The site on this NIPSNAP domain-containing protein posed a problem of mixed chemistry. A binder had to cover a helix whose nonpolar surface came largely from small side chains, while accommodating glutamates at one end of the patch and an arginine at the other, where a loop led into a strand.

The target sequence was: MLVEQRTYWLKPGSVSTFLSLYEAEGLAIQAGALGRLLGYYFSETGDLNRVIQLWGFDSFEDRTRRKAILSGNPQWKSFVGRAGSMIERQSTELLTPAPFSPVS

The starting nanobody (VHH) was: DVQLVESGGGLVQAGGSLRLSCAASGFTGPAPWMYWGRQAPGKGREWVSGISLRGDFTAYAKSVKGRFTISRDNAKNTLYLQMNNLKPEDTALYYCARLVRDGEVRVYWGQGTQVTVSS

A model of the two together, with the target as the first chain:
């Protein structure tokens, strides 16, 4: 399994608004396309106003295919257009689970 | 085990109304959010509407806002979609969805109920 960690740095004060909008209009679309949401968090300390997502994929090829499905979805594009103004910065990291990880 | 079973679809003339139901069974507890989606022949799935656990938040796709109303009855584990002023472009297989947690989060879809709107 390949794990993608996505981090968004949101505008101060917008975390609650972002999460509410995501749950209402974005979560089912993204999870339906990407398949495996392993975790979704927001920061309590450190760099505040972050959301951190963990997504699981079977392979690099699986990730490429599912990302294309998501990015080609007009409703996902619309959600990103509305939610994107709250995102100041984003990053992704690809990770391999250790053998003792709860998900591998 | 777990099931989402949609009903209430059928053939209706443009301008008409239908009420869809989705009965949920076998799940551990009610879902925080439930959703309606649809798929027209040869097209991808389209998100239609969502509703929070207590029904205090609802969301609609632009194409149905003002014509469709989502609701839920948690005592009956049932989700509803009231569809008014139906248009031929609303013709699709309609299905409900919820998230399930089993070590990971996945979307669980029902089998769907067909809605056909004739002009």
């Amino acid at each position: 399994m390949l794990v993608e960690q996505r981090t968004y740095w949101l505008k101060p004060g917008s975390v609650s608004t972002f999460l509410s909008l995501y749950e209402a209009e974005g979560l089912a679309i993204q999870a339906g396309a990407l398949g495996r949401l392993l975790g979704y968090y927001f920061s309590e300390t450190g760099d505040l106003n972050r959301v951190i997502q963990l997504w699981g994929f079977d392979s690099f090829e699986d990730r490429t295919r599912r990302k294309a499905i998501l990015s080609g979805n007009p409703q996902w594009k619309s959600f990103v257009g509305r939610a994107g103004s709250m995102i100041e910065r984003q990053s992704t990291e690809l990770l391999t689970p250790a053998p003792f990880s709860p998900v591998s | 085990d777990v099931q989402l079973v949609e009903s209430g679809g059928g053939l209706v003339q443009a301008g008409g109304s239908l009420r869809l139901s989705c009965a949920a069974s076998g799940f551990t507890g009610p879902a925080p959010w439930m959703y309606w989606g649809r798929q027209a022949p040869g097209k991808g799935r389209e998100w239609v509407s969502g509703i929070s656990l207590r029904g205090d938040f609802t969301a609609y796709a632009k194409s149905v806002k003002g014509r469709f109303t989502i609701s839920r009855d948690n005592a009956k584990n049932t989700l509803y979609l009231q569809m008014n002023n139906l248009k031929p472009e609303d013709t699709a297989l309609y299905y409900c969805a919820r998230l399930v947690r089993d070590g990971e989060v996945r979307v669980y879809w029902g089998q769907g109920t067909q809605v056909t709107v004739s002009s």

All structures and binding outcomes here were computed, and none was measured. Residues are numbered sequentially along each chain, not by an antibody scheme.

In the starting model, the binder's Trp33, Tyr35, Trp47, Ala59, Leu99 and Val107 lay along the target helix from Glu23 to Gly32, with Trp47 also reaching target Gln75. In CDR3, Glu104 met target Arg36, and Val105 made a backbone-to-backbone hydrogen bond with target Leu37. Each candidate was made from, and compared with, the best design up to that point, called the parent sequence.

With V107P, the predicted association with the target deteriorated. Val107 in CDR3 had rested against target Ala31 and Gly32, whereas the proline candidate could not be placed reliably. Proline removes a backbone NH and restricts the chain, so it may have distorted this end of the loop.

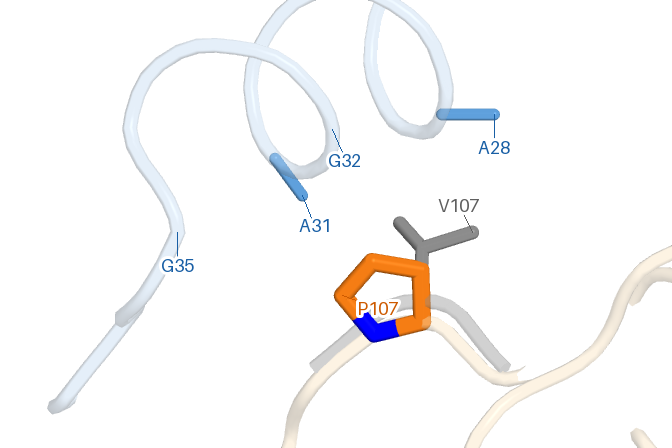
V107P is overlaid on the parent's pose near target Ala28, Ala31, Gly32 and Gly35, with the old side chain gray, the new one orange and target residues blue. Dashes in these pictures mark polar contacts in a single prediction; the description keeps to bonds found in a majority of the models.

As for A59Y, the candidate was modelled as binding more loosely than the parent sequence. The methyl group of Ala59 in CDR2 had sat against target Ala24 and Glu25. With tyrosine there was no dependable binding geometry, perhaps because a large ring did not fit so close to the helix.

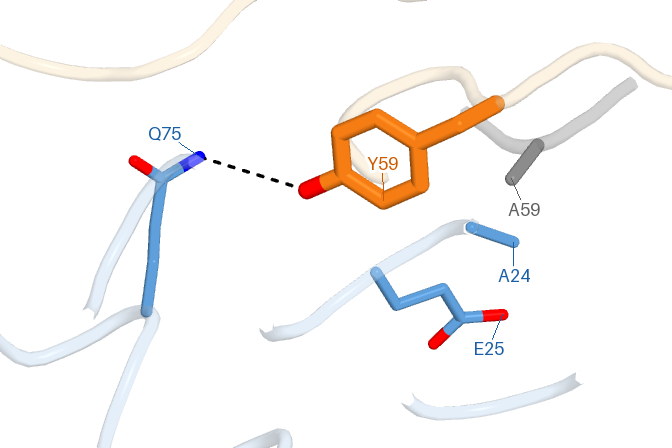
A59Y is shown with target Ala24, Glu25 and Gln75.

For W33Y, the expected binding was far weaker than that of the parent sequence. Trp33 in CDR1 had covered target Glu23 and Ala24 and donated a hydrogen bond to Glu23. Tyrosine is also aromatic, but its hydroxyl projects in a different direction from the indole NH and may have been hard to accommodate. The model was too uncertain to check that idea.

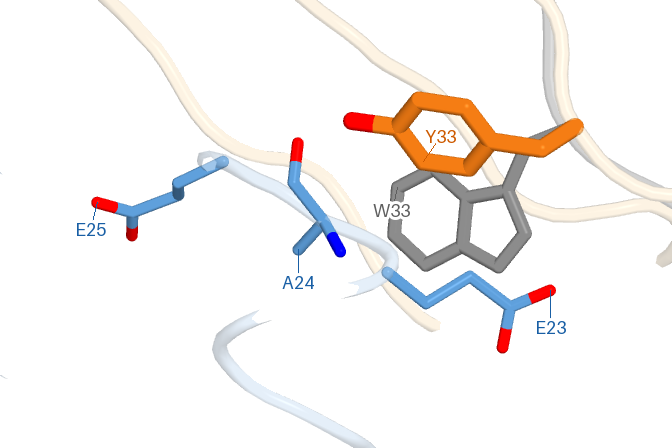
W33Y is laid onto the parent's pose beside target Glu23, Ala24 and Glu25.

G103F came out as probably much looser than the parent sequence in the prediction. The binder's Gly103, in CDR3, had only grazed the target's Val103, and the candidate gave no trustworthy pose. So slight a contact did not explain the loss. Glycine allows backbone angles that other residues resist, and the loop may have needed that freedom.

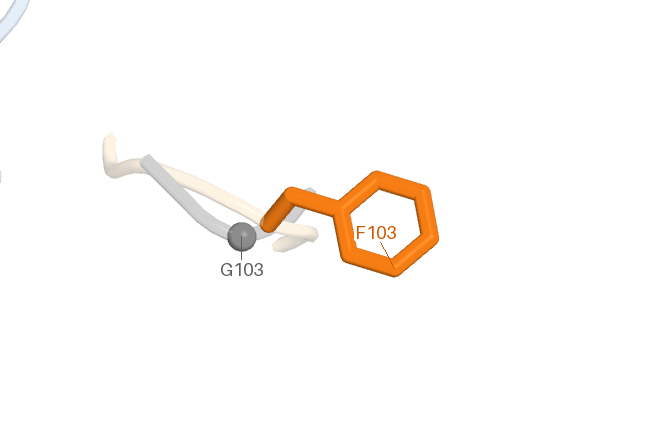
G103F is laid onto the parent's pose, with no target residue near enough to draw.

When E104Y was examined, computed binding was greatly enhanced. Glu104 in CDR3 had lain against target Arg36 and formed a salt bridge with it. Tyrosine gave up the charge pair, kept the packing on Arg36 and reached target Leu38 as well. A ring spanning both residues was presumably worth more than a salt bridge competing with water. This candidate became the parent sequence.

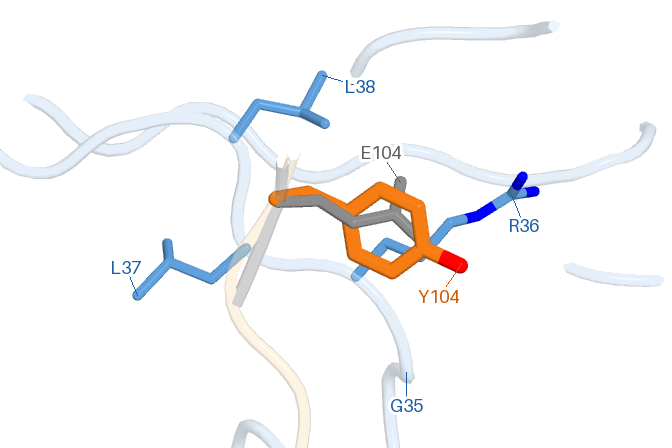
E104Y is shown with target Gly35, Arg36, Leu37 and Leu38.

With V107T, the modelled association weakened. In the parent sequence, binder Val107 touched target Ala28, Ala31 and Gly32. Threonine instead hydrogen-bonded to the backbone of Ala28 and Gly32, while the backbone bond from binder Trp47 to target Gln75 disappeared. Since valine and threonine are nearly the same shape, this patch seemed to prefer a nonpolar cover to added hydrogen bonds.

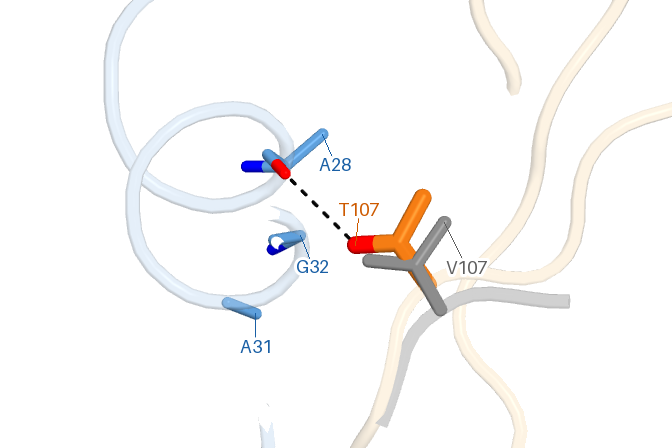
V107T appears beside target Ala28, Ala31 and Gly32.

In the case of W33K, the binder was predicted to hold the target far more loosely. Lysine still touched target Glu23, but lost the hydrogen bond and the contact with target Ala24. Elsewhere, binder Tyr35 lost its bond to the Glu23 backbone, and binder Ala59 and Val107 came away from target Glu25 and Ala28, respectively. A complementary charge apparently could not replace a ring that helped seat the binder along the helix.

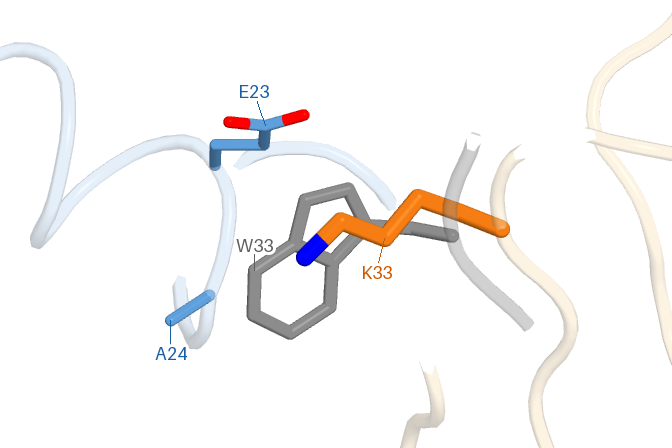
W33K is shown with target Glu23 and Ala24.

For F57R, binding was expected to be stronger than that of the parent sequence. Phe57 in CDR2 had made no persistent contact with the target, and arginine only brushed target Ser20 and Glu23. No salt bridge appeared, so the contacts explained little, although longer-range attraction to the acidic end of the helix was plausible. The edit was carried forward alongside E104Y.

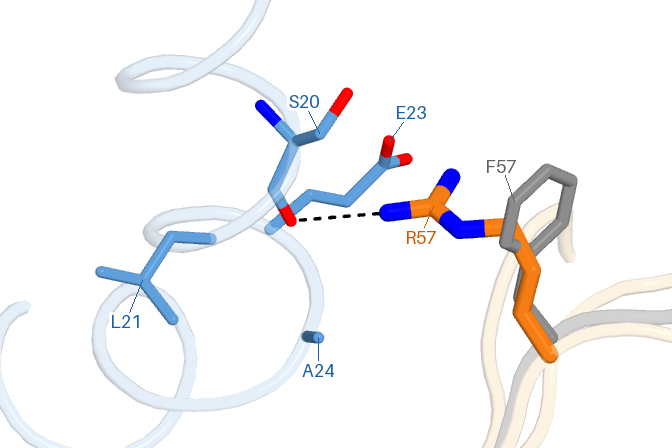
F57R is shown with target Ser20, Leu21, Glu23 and Ala24.

W33M registered in the prediction as probably looser than the parent sequence. Methionine preserved the binder's packing against target Glu23 and Ala24 but made no hydrogen bond to Glu23. A flexible chain could reach the same residues, yet may have supported them less well than a flat, rigid ring.

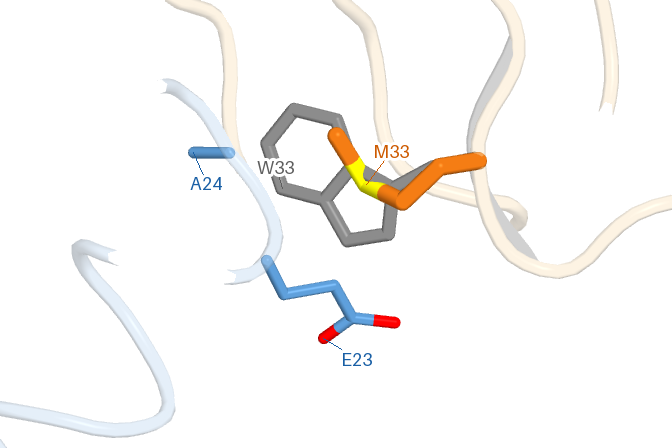
W33M appears next to target Glu23 and Ala24.

When L99R was tested, computed binding was greatly diminished. Leu99 in CDR3 had made a hydrophobic contact with target Leu27, and the arginine candidate had no well-defined placement. The likely cost was burying a long, charged side chain against a nonpolar part of the helix.

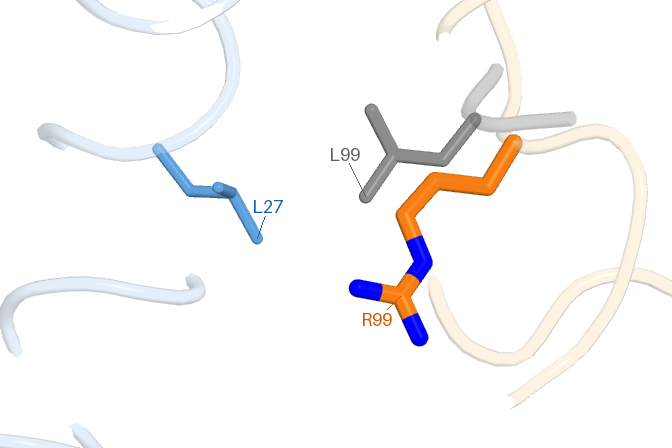
L99R is laid onto the parent's pose beside target Leu27.

With A59N, the predicted association seemed to hold. Binder Ala59 had touched target Glu25, whereas asparagine hydrogen-bonded to the backbone of target Ala24. Binder Trp47 exchanged its contact with Glu25 for one with target Ala28, and binder Tyr35 lost its bond to the target Glu23 backbone. The gains and losses appeared to cancel, and the parent sequence kept its alanine.

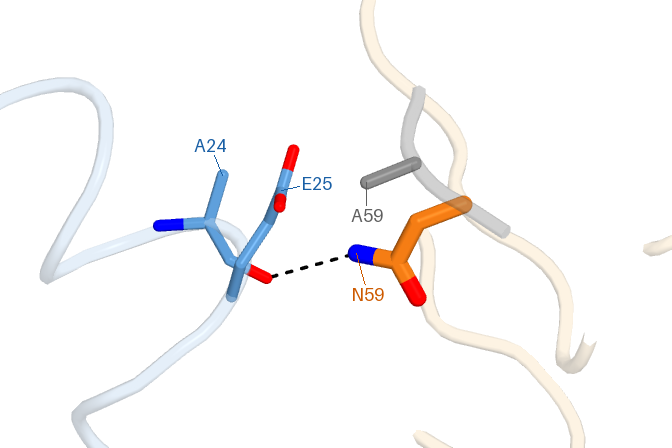
A59N is shown with target Ala24 and Glu25.

As for W33F, the candidate was modelled as binding much like the parent sequence, which was retained. Phenylalanine covered target Glu23 and Ala24 without the hydrogen bond, suggesting that the bond was dispensable. Set beside methionine and lysine, this pointed to a flat, nonpolar face as the useful feature. It also cast suspicion on the hydroxyl in W33Y, although that edit had been made in an earlier parent.

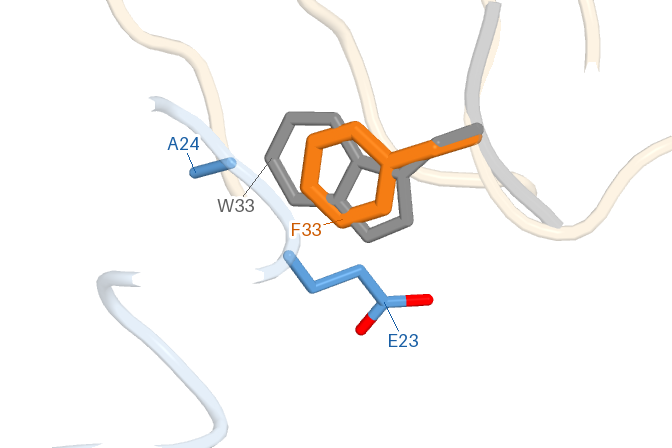
W33F is shown against target Glu23 and Ala24.

For Y35N, the expected binding was weaker than that of the parent sequence. Tyr35 in CDR1 had leaned on target Ala28 and hydrogen-bonded to the backbone of target Glu23. Asparagine lost that bond and scarcely reached Ala28, and binder Trp47 lost contact with target Glu25. The shorter side chain probably left a gap against the helix.

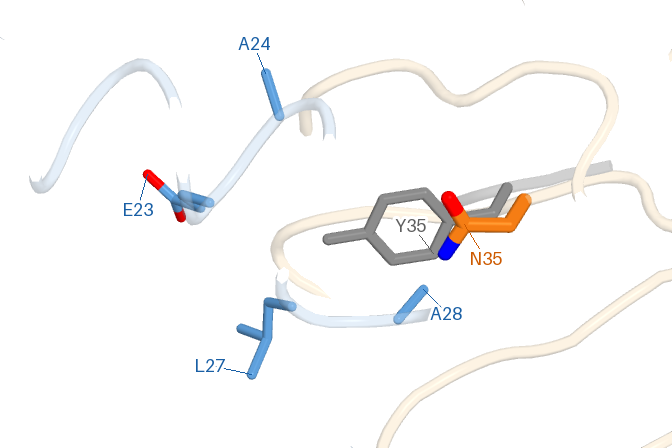
Y35N is shown with target Glu23, Ala24, Leu27 and Ala28.

Y35H emerged as probably indistinguishable from the parent sequence in predicted binding. Histidine also lacked the bond to target Glu23, but it stayed packed against target Ala28, and binder Glu46 gained a hydrogen bond to target Gln75. A ring against Ala28 may therefore have mattered more than the tyrosine hydroxyl, though the new bond could have compensated. Tyrosine was kept.

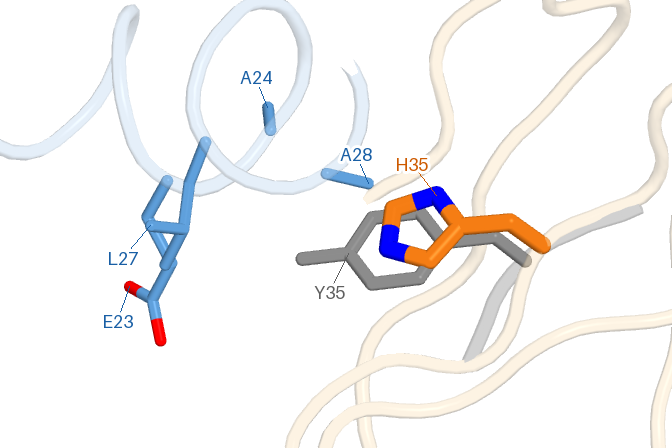
Y35H appears among target Glu23, Ala24, Leu27 and Ala28.

When L99M was examined, computed binding was essentially unaffected. Methionine kept leucine's contact with target Leu27 and extended to target Ala28 and Ala31. Touching more residues brought no evident gain, perhaps because ordering a flexible side chain has its own cost. Either nonpolar residue seemed to serve, and leucine stayed in the parent sequence.

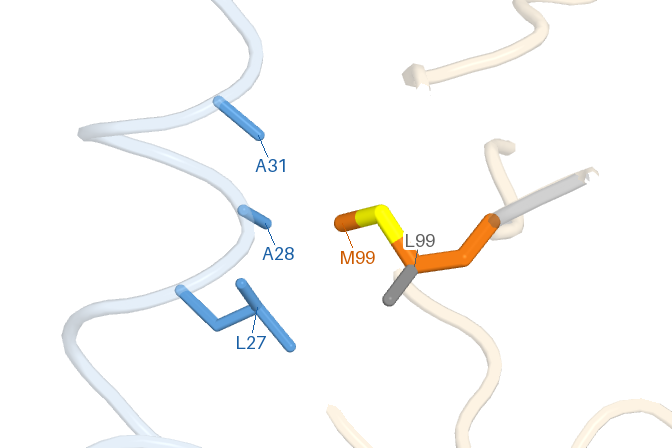
L99M is shown with target Leu27, Ala28 and Ala31.

With P32I, the modelled association deteriorated sharply. Pro32 in CDR1 had made only a glancing contact with target Glu23, and isoleucine made no lasting contact at all. That difference hardly accounted for the result. Proline may instead have held CDR1 in a shape that presented the neighbouring Trp33 to the helix.

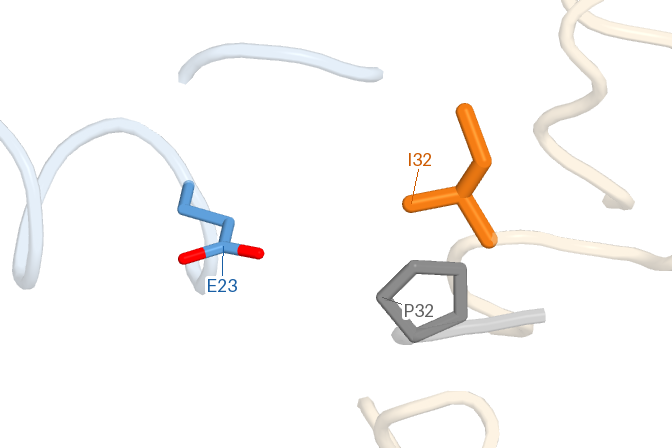
P32I is shown near target Glu23.

In the case of R57L, the binder was predicted to bind more loosely than the parent sequence. Arginine's light contacts with target Ser20 and Glu23 vanished, and leucine found no stable partner. Both nonpolar residues seen here, phenylalanine and leucine, thus fared worse than arginine, consistent with a benefit from its charge or polar reach. Arginine was retained.

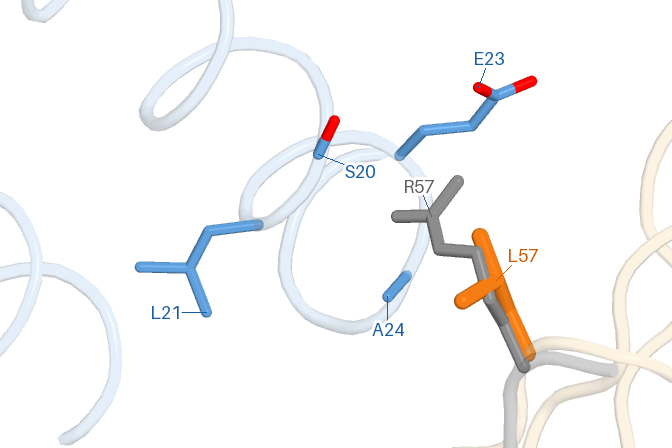
R57L is shown with target Ser20, Leu21, Glu23 and Ala24.

The best design overall was E104Y+F57R, which had a confidently modelled interface and was predicted to bind far better than the starting nanobody.

Its sequence was: DVQLVESGGGLVQAGGSLRLSCAASGFTGPAPWMYWGRQAPGKGREWVSGISLRGDRTAYAKSVKGRFTISRDNAKNTLYLQMNNLKPEDTALYYCARLVRDGYVRVYWGQGTQVTVSS

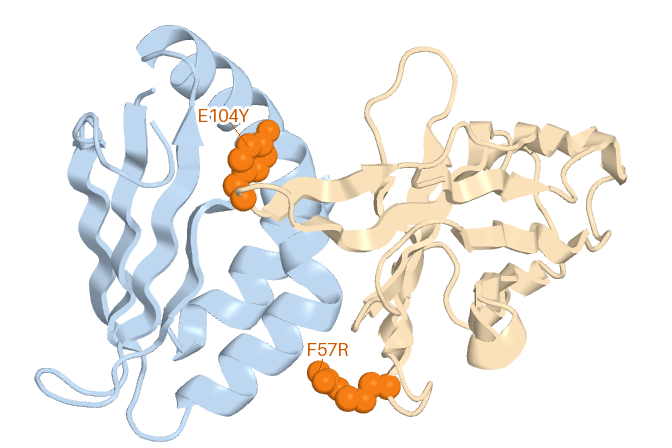
The whole final complex is shown with the target pale blue, the binder pale orange and the side chains changed by E104Y+F57R as orange spheres.

Taken together, the predictions favored a binder that covered the target helix with rings and nonpolar side chains. Binder position 33 did best with tryptophan or phenylalanine over target Glu23 and Ala24, and position 35 with tyrosine or histidine against target Ala28. Position 99 suited leucine or methionine against target Leu27, and position 107 suited valine over target Ala28, Ala31 and Gly32. Position 59 accepted a compact residue, either alanine or asparagine.

At the edges of the site, the models favored tyrosine at binder position 104, across target Arg36 and Leu38, and arginine at position 57, near target Ser20 and Glu23. The binder's framework Trp47 lay against target Glu25, Ile29 and Gln75, and its Val105 paired with the backbone of target Leu37. Both remained part of the interface, but neither was edited, so their side-chain preferences were untested.

The predictions argued against positive charge at binder positions 33 and 99, tyrosine or methionine at 33, a short polar side chain at 35, a nonpolar one at 57, a bulky ring at 59, and threonine or proline at 107. They also favored keeping the binder's Pro32 and Gly103, which hardly touched the target but may have shaped the loops that did.